User: What surface of the target does this binder cover? The target is a ParE-like toxin from an Actinomycetes type II ParDE toxin-antitoxin system, and the binder is a nanobody.

Target: MTEWTWEYVPDAEQVVGNMAPEIKHDVERLAQGLADAAAVRHLGDAPVAESGVSRLFNHAEGRLILWYMEHRHLRLVFVVRVQYWPVTDEW

Starting nanobody: QVQLQESGGGLVQAGGSLRLSCAASGNISNLFEMGWYRQAPGKEREFVAGIVGKYRYYADSVKGRFTISRDNAKNTVYLQMNSLKPEDTAVYYCAAYDFVEPGTYWGQGTQVTVSS

Modelled complex:
């Protein structure tokens, strides 16, 4: 089985370093989900002779938006930006 | 606006080595990937090597002979080309991918000629 994983780009400190540990955990869970989905989506694809980098995608869930790219040659999801904001319910 | 300037091309005998450089300048903070492509006469441009963060990857035809590297302080990417073959003769282009304004920036190219 061809397995996909994920990484922060350029690194975790720059992408989520300012976030609380529970938020980082949520990002990690979502990022792995994106990698698992990419593995299914690209199952059986021929080897890539070129870069294989995707356009920029986003995934919004709860108070998080993950901005990511898929790299088919490396079989990696690269999380390049994370947005998190508090929800203001009643004003 | 990103500008890419290649250098280091030239004429070399088969079995020889060359090192290409690609200096990136301008609005470079959003660059995701940098790499090298090449185009031989009468052929389509083909991927050679790429670098994303700590990851480096290569076309099968150059794996084991070429090494891509980056000097972040200089915003420069290098391609060390060893054990060159006549088939490696091409114009080599530096490429950079921007994730904010999706698209590829290209340099003007540097000629590599490998003589037998």
């Amino acid at each position: 089985m061809t397995e996909w994983t994920w990484e922060y780009v350029p690194d975790a400190e720059q992408v989520v370093g300012n976030m609380a540990p529970e938020i980082k955990h949520d990002v990690e869970r979502l990022a792995q989900g994106l990698a698992d989905a990419a593995a299914v989506r690209h199952l059986g694809d021929a080897p890539v002779a070129e870069s294989g980098v995707s356009r920029l995608f986003n995934h919004a869930e709860g108070r998080l938006i993950l901005w990511y790219m898929e790299h088919r040659h490396l079989r990696l999801v690269f999380v390049v930006r994370v947005q998190y904001w508090p929800v203001t319910d009643e004003w | 606006q990103v500008q890419l300037q290649e250098s280091g091309g030239g004429l070399v005998q088969a079995g020889g080595s060359l090192r290409l450089s690609c200096a990136a300048s301008g609005n470079i903070s959003n660059l995701f990937e940098m790499g090298w492509y090449r185009q031989a006469p009468g052929k389509e441009r083909e991927f050679v090597a790429g670098i994303v963060g700590k990851y480096r990857y290569y076309a099968d035809s150059v794996k084991g002979r070429f090494t891509i590297s980056r000097d972040n302080a200089k915003n420069t990417v290098y391609l060390q080309m060893n054990s060159l073959k006549p088939e490696d003769t091409a114009v080599y282009y530096c490429a950079a991918y921007d994730f904010v304004e999706p698209g590829t920036y290209w340099g003007q190219g540097t000629q590599v000629t490998v003589s037998s």

Model: It covers a hydrophobic patch formed by the target's Val9, Val53, Met69, Leu74, Leu76, Phe78 and Val80, bordered by polar Glu7, Ser51, His71 and His73. Numbering is sequential along each chain. All structures and outcomes here are computed, not measured.

User: How is binding affected by Y55S/Y57T in the nanobody?

Model: Negatively, the predictions say. In CDR2, Tyr55 hydrogen-bonds to the target's Glu7 and covers Leu74, Leu76 and Phe78, while Tyr57 bonds to Ser51 and His71. This candidate has no reliable placement, perhaps because serine and threonine offer hydroxyls without the rings' reach.

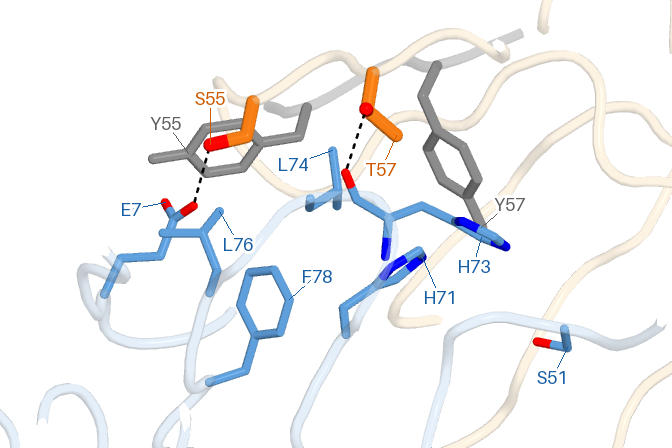
Y55S/Y57T near the target's Glu7, Ser51 and His71, with old side chains gray, new ones orange and target residues blue. Each close-up shows one of several predicted models, with close polar atoms joined by dashes; some don't hold up in repeat predictions, and the text doesn't count them.

User: Would F32Y/Y57F be a stronger or a weaker candidate?

Model: Weaker, as modelled, with no convincing pose. Phe32 in CDR1 nestles among the target's Val9, Val53, Met69, Phe78 and Val80, where an added hydroxyl may be unwelcome. Phe57 lacks the hydroxyl suited to Ser51 and His71.

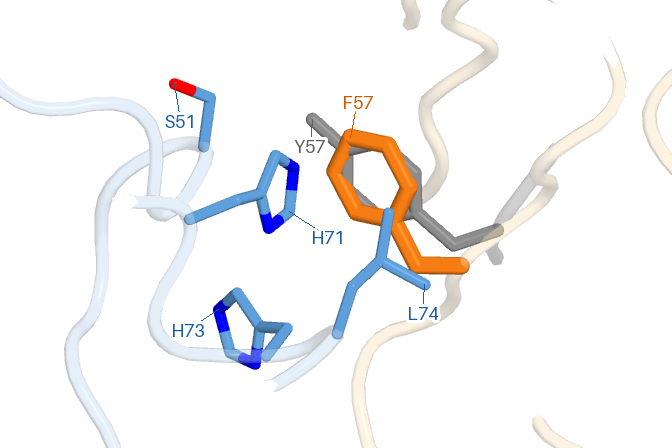
Y57F beside the target's Ser51, His71, His73 and Leu74.

User: Y97F/E101L: good idea or bad idea for binding?

Model: Bad idea here; predicted binding drops. Both edits make CDR3 more hydrophobic. Tyr97 touches the target's Met69, and Glu101 has no lasting contact. The candidate's placement is uncertain, and those contacts don't explain why.

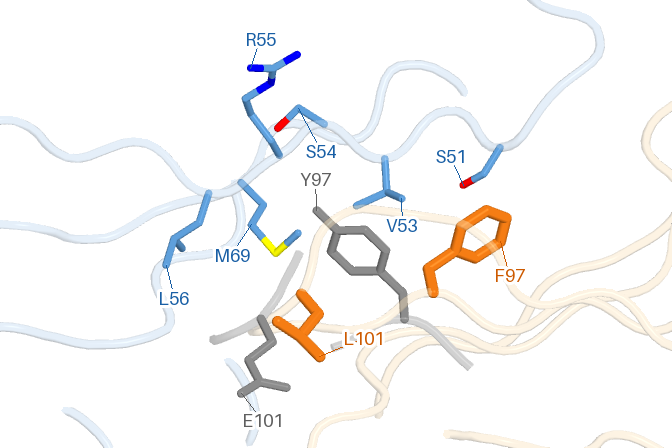
Y97F/E101L near the target's Val53, Arg55 and Met69.

User: What is the expected binding outcome of Y55W/Y97F?

Model: Probably diminished binding, with no dependable pose predicted. Tryptophan is bulkier than Tyr55 and may not reproduce its bond to the target's Glu7. The ring beside Met69 also loses its hydroxyl, so either edit could be responsible.

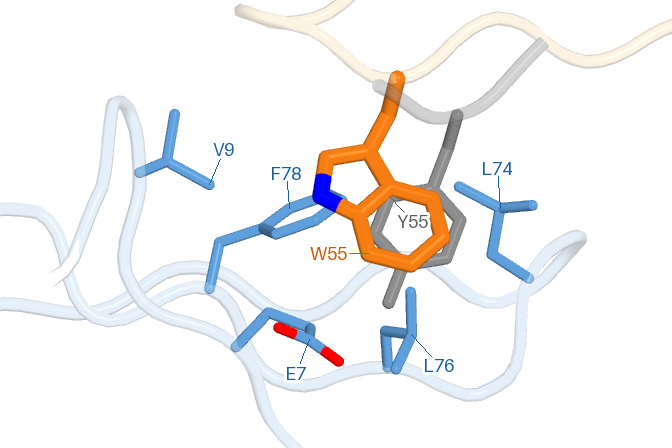
Y55W beside the target's Glu7, Leu74, Leu76 and Phe78.

User: How does Y57F/Y97D affect binding?

Model: Negatively in the model, which cannot place it with confidence. Position 57 loses its means of bonding to the target's Ser51 and His71, and a charge replaces the ring against Met69, plausibly a poor match for that nonpolar side chain.

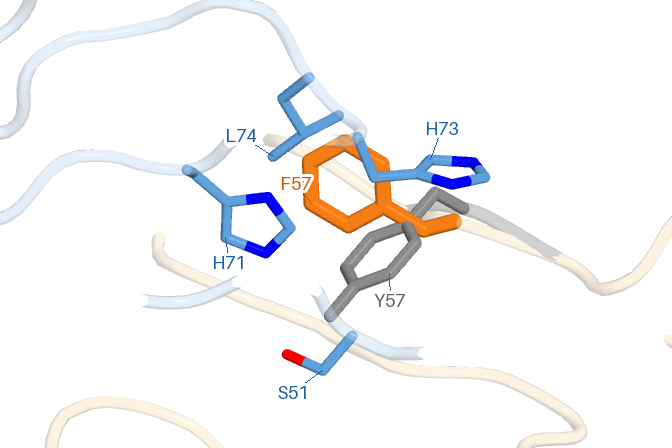
Y57F laid onto the earlier design's pose, near the target's Ser51 and His71.

User: Is Y55F/Y97N stronger or weaker?

Model: It is predicted to be weaker, and its orientation is unclear. Phe55 keeps a ring for the target's leucines but cannot bond to Glu7, while small, polar Asn97 would offer Met69 less surface.

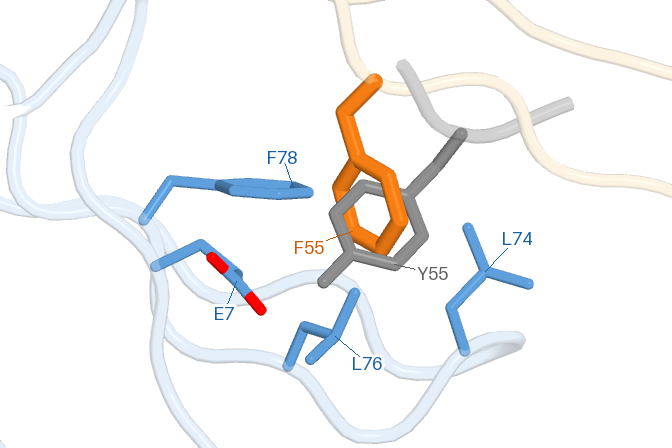
Y55F beside the target's Glu7, Leu74, Leu76 and Phe78.

User: Is Y55H/Y57N a good idea or a bad one?

Model: A bad one; modelled binding falls and no clear pose emerges. Both replacements can form hydrogen bonds, but they are shorter than tyrosine and may miss the target's Glu7, Ser51 and His71 while covering less of Leu74.

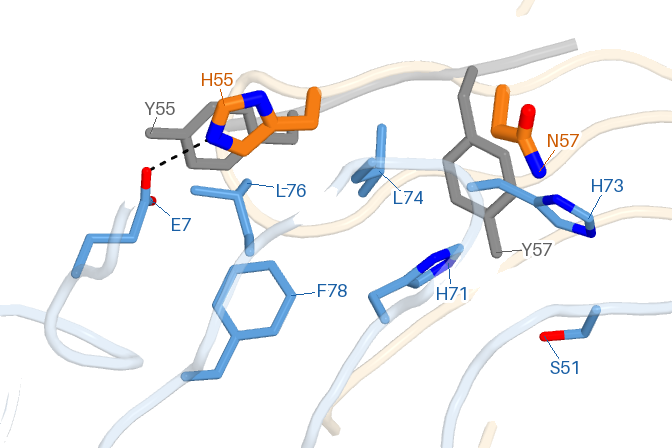
Y55H/Y57N near the target's Glu7, Ser51, His71 and Leu74.

User: What should I expect from E33K/Y57P?

Model: Probably diminished binding, without a trustworthy model of the complex. Glu33 in CDR1 bonds to the target's Ser51, and lysine reverses its charge. Proline removes Tyr57's ring from beside His71 and His73 and may distort the backbone.

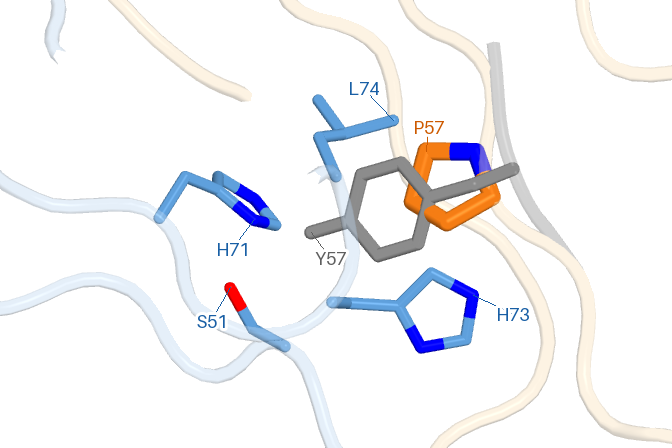
Y57P laid onto the earlier design's pose, near the target's Ser51, His71 and His73.

User: How is binding affected by G53R/F99L?

Model: Positively, and by a large predicted margin. Gly53 in CDR2 has no steady partner, whereas Arg53 forms a salt bridge with the target's Glu7, bonds to the backbone of Tyr8 and Pro10, and lies along Val9 and Phe78. Arginine suits this spot, with a charged tip on a long, nonpolar stem. In CDR3, Leu99 keeps Phe99's contact with Met69 but gives up Val80.

The binder's Glu33 also trades the target's Ser51 for Gly52, His71 and the Val53 backbone, while the binder's Phe47 leaves Glu50 and its Val52 eases off Phe78. Arginine looks the likelier contributor, though the edits come together. This becomes the working design.

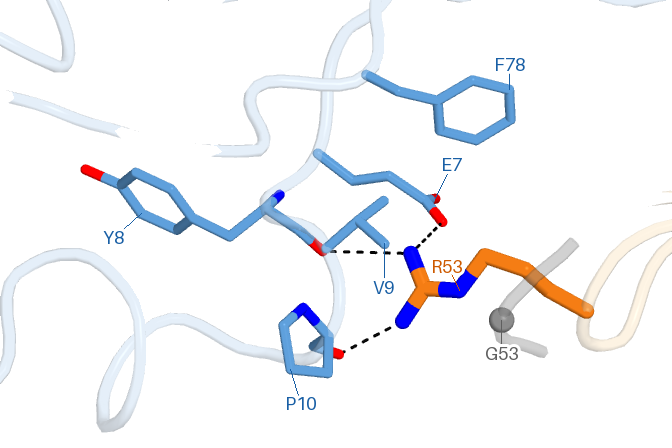
G53R beside the target's Glu7, Tyr8, Val9, Pro10 and Phe78.

User: On that design, would F32Y/Y55R be stronger or weaker?

Model: Much weaker by prediction, with no secure placement. Arg55 could in principle pair with the target's Glu7, but it sacrifices the ring on Leu74 and Leu76 and may repel the binder's Arg53. Tyr32 again brings a hydroxyl to the hydrophobic patch.

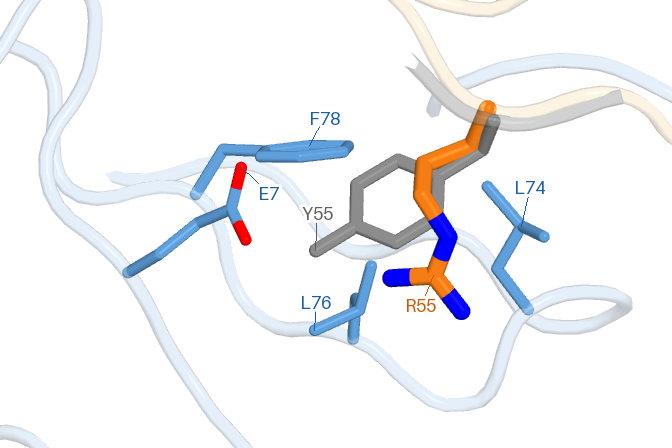
Y55R laid onto the earlier design's pose, near the target's Glu7, Leu74 and Leu76.

User: E33P/Y57F: good or bad for binding?

Model: Bad; predicted binding drops steeply and the pose becomes doubtful. Glu33 and Tyr57 both bond to the target's His71 and the loop spanning Ser51 to Val53. Neither new side chain can hydrogen-bond, which probably undoes that network.

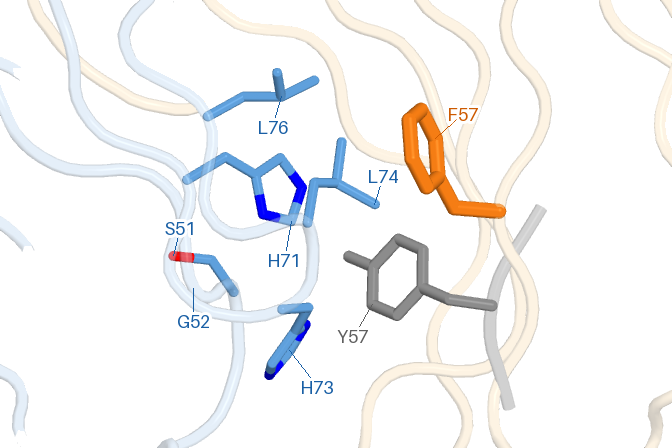
Y57F beside the target's Ser51, Gly52 and His71.

User: What is the expected outcome of K54R/P102Q?

Model: Probably improved binding. Neither original residue holds a steady contact in the model. Arg54 in CDR2 joins Arg53 in pairing with the target's Glu7, perhaps helped by a broader charged tip than lysine's. Gln102 in CDR3 rests against Leu56 and bonds to its backbone, as proline cannot. Either may help, and both enter the working design.

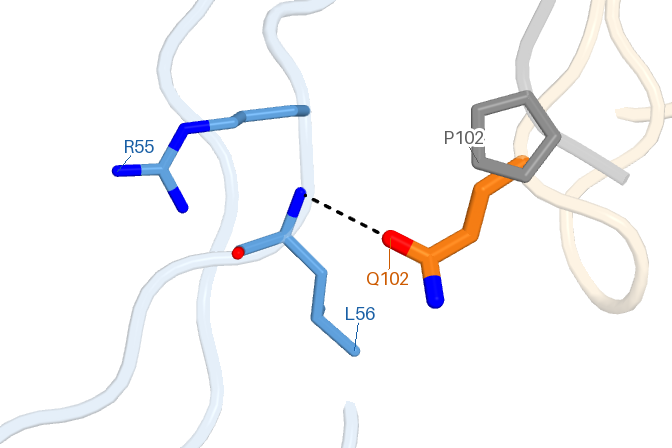
P102Q beside the target's Arg55 and Leu56.

User: How does Y97F/E101L affect binding in this background?

Model: Positively, according to the prediction, although the same pair hurts the starting design. Tyr97 now sits against the target's Val53, a nonpolar contact that Phe97 keeps. Position 101 has no steady partner either way, and the binder's Tyr57 picks up a bond to the Gly52 backbone. The contacts don't fully explain the reversal, but the surrounding edits evidently matter. The working design takes both.

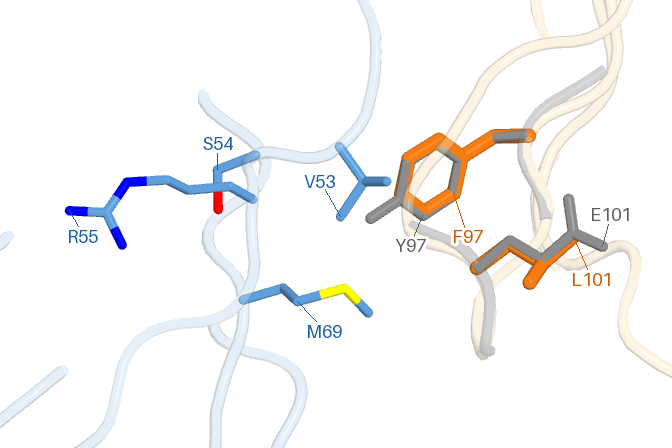
Y97F/E101L near the target's Val53, Ser54, Arg55 and Met69.

User: Would G103I/T104D be stronger or weaker?

Model: Neither; it is predicted to be about equivalent. These CDR3 positions have no consistent target contact before or after. The binder's Tyr58 backbone gains a bond to His73 and its Phe97 reaches Met69, while its Tyr57 loses the Gly52 bond. The working design stays.

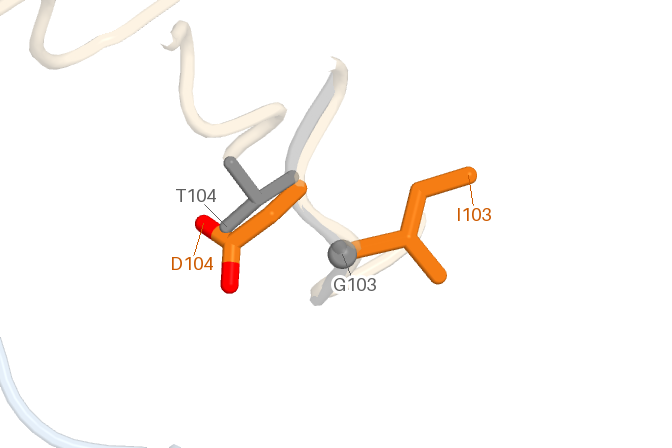
G103I/T104D, with no target residue close enough to be drawn.

User: Is L31I/T104D a good or a bad idea?

Model: Neither, really; predicted binding holds steady. Position 31 in CDR1, like 104, stays out of regular contact. The framework's Tyr37 merely shifts its bond from the backbone of the target's Ser51 to the side chain. Neither edit is kept.

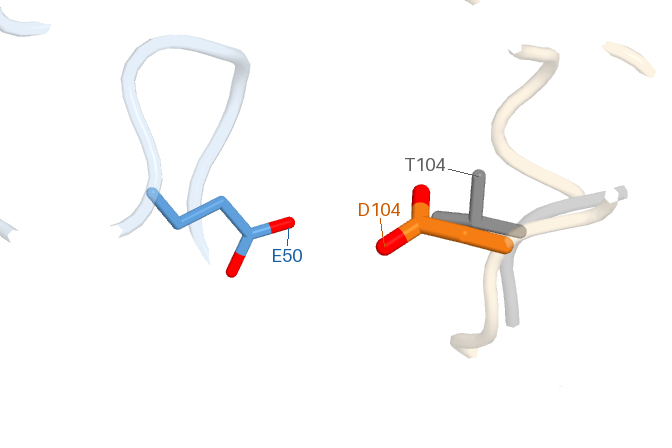
T104D near the target's Glu50.

User: What is expected of F97L/L99Y?

Model: Probably much diminished binding, though Leu97 still touches the target's Val53 and Tyr99 adds Val80 to its Met69 contact. The binder's Phe47 loses Ser51, and its Tyr57 loses the Gly52 bond. Moving the ring may disturb the fit along that loop, but the contacts hardly account for so large a predicted drop.

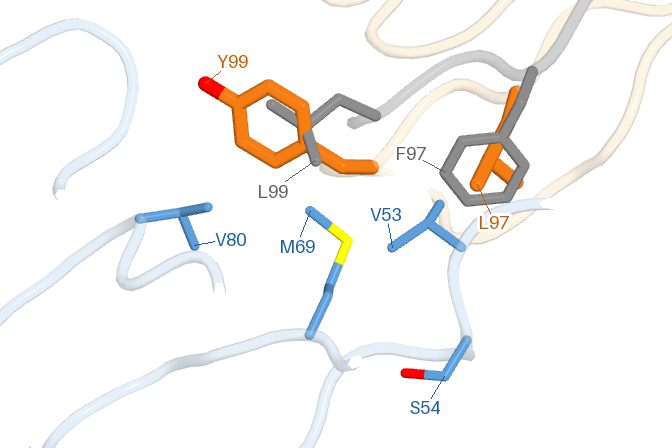
F97L/L99Y beside the target's Val53, Met69 and Val80.

User: How is binding affected by I28T/R53G?

Model: Very negatively, as computed. Glycine forfeits Arg53's salt bridge to the target's Glu7, its backbone bonds and its nonpolar contacts, and the binder's Glu33 and Tyr37 lose their hold on the Ser51 to Val53 loop. The binder's Val52 and Tyr55 return to Phe78, and its Phe97 meets Met69, without making up the loss. Position 28 in CDR1 has no steady contact either way, so losing arginine is the likelier cause.

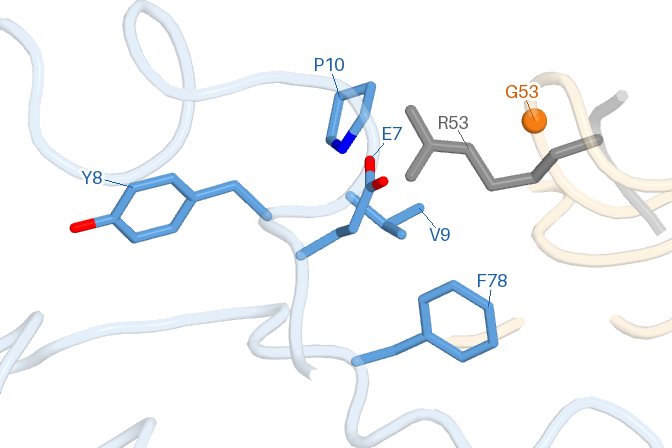
R53G beside the target's Glu7, Tyr8, Val9, Pro10 and Phe78.

User: Would Y55L/Y57M be stronger or weaker?

Model: Far weaker in the predictions, with no credible pose. Both side chains could suit the target's leucines, but neither replaces the tyrosines' bonds to Glu7, Ser51, Gly52 and His71. Hydrophobicity alone seems insufficient.

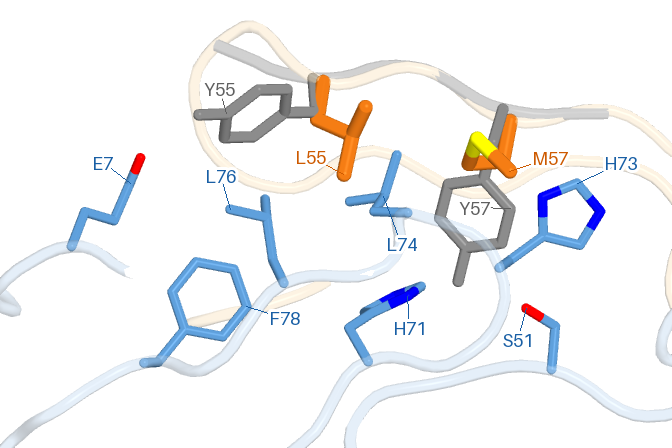
Y55L/Y57M laid onto the earlier design's pose, near the target's Glu7, Ser51, His71 and Leu74.

User: V52A/F97E: good idea or bad?

Model: Bad; predicted binding falls sharply and the placement is unreliable. The binder's Val52 in CDR2 only grazes the target's His71, Leu74 and Phe78, though shrinking it could leave a gap. Glu97 would put a charge against the target's Val53, probably a poor substitute for the ring.

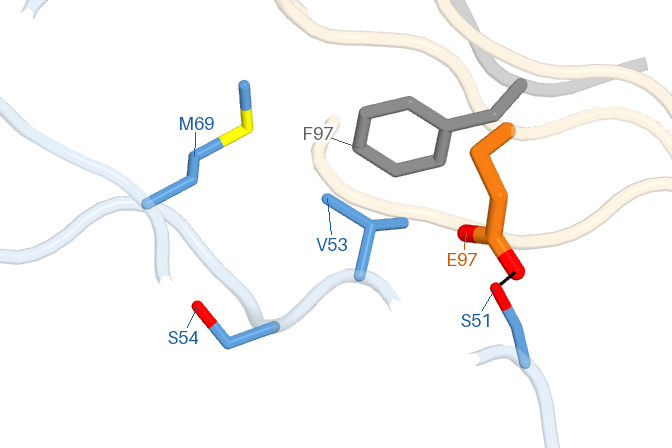
F97E beside the target's Ser51, Val53, Ser54 and Met69.

User: Which design is best overall?

Model: The working design, carrying G53R/K54R/Y97F/F99L/E101L/P102Q. It is predicted to bind far better than the start, with a confidently modelled interface.

Final nanobody: QVQLQESGGGLVQAGGSLRLSCAASGNISNLFEMGWYRQAPGKEREFVAGIVRRYRYYADSVKGRFTISRDNAKNTVYLQMNSLKPEDTAVYYCAAFDLVLQGTYWGQGTQVTVSS

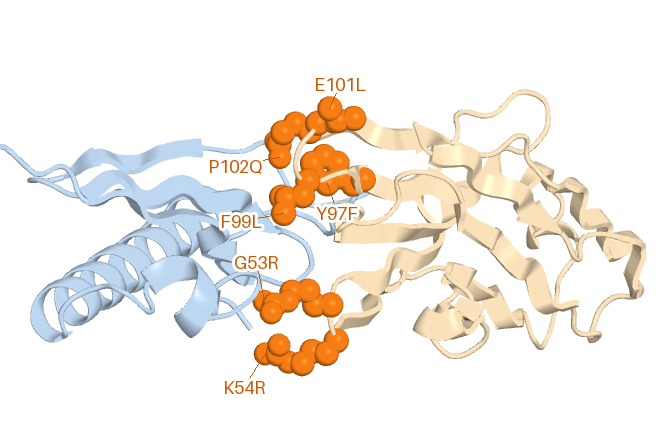
The final complex, with the target pale blue, the binder pale orange and side chains that differ from the start as orange spheres.

User: So what does this target want from a binder?

Model: The predictions favor a hydrophobic center ringed by polar bonds. The binder's Phe32, Phe97 and Leu99 together cover the target's Val9, Val53, Met69 and Phe78. Arginines at binder positions 53 and 54 pair with Glu7, and the first also grips the neighboring backbone. Tyrosines at 55 and 57 each supply a ring for the leucine edge and a hydroxyl for polar partners. The binder's Glu33 holds His71 and the Val53 backbone, its Tyr37 and Phe47 meet Ser51, and its Gln102 extends to Leu56.

The predictions argue against replacing either CDR2 tyrosine, Phe32 or Glu33, removing Arg53, or putting an acid at 97, while positions 31, 103 and 104 look tolerant. Edits always come in pairs here, so these individual preferences are inferences, and a pair that hurts one design can help another.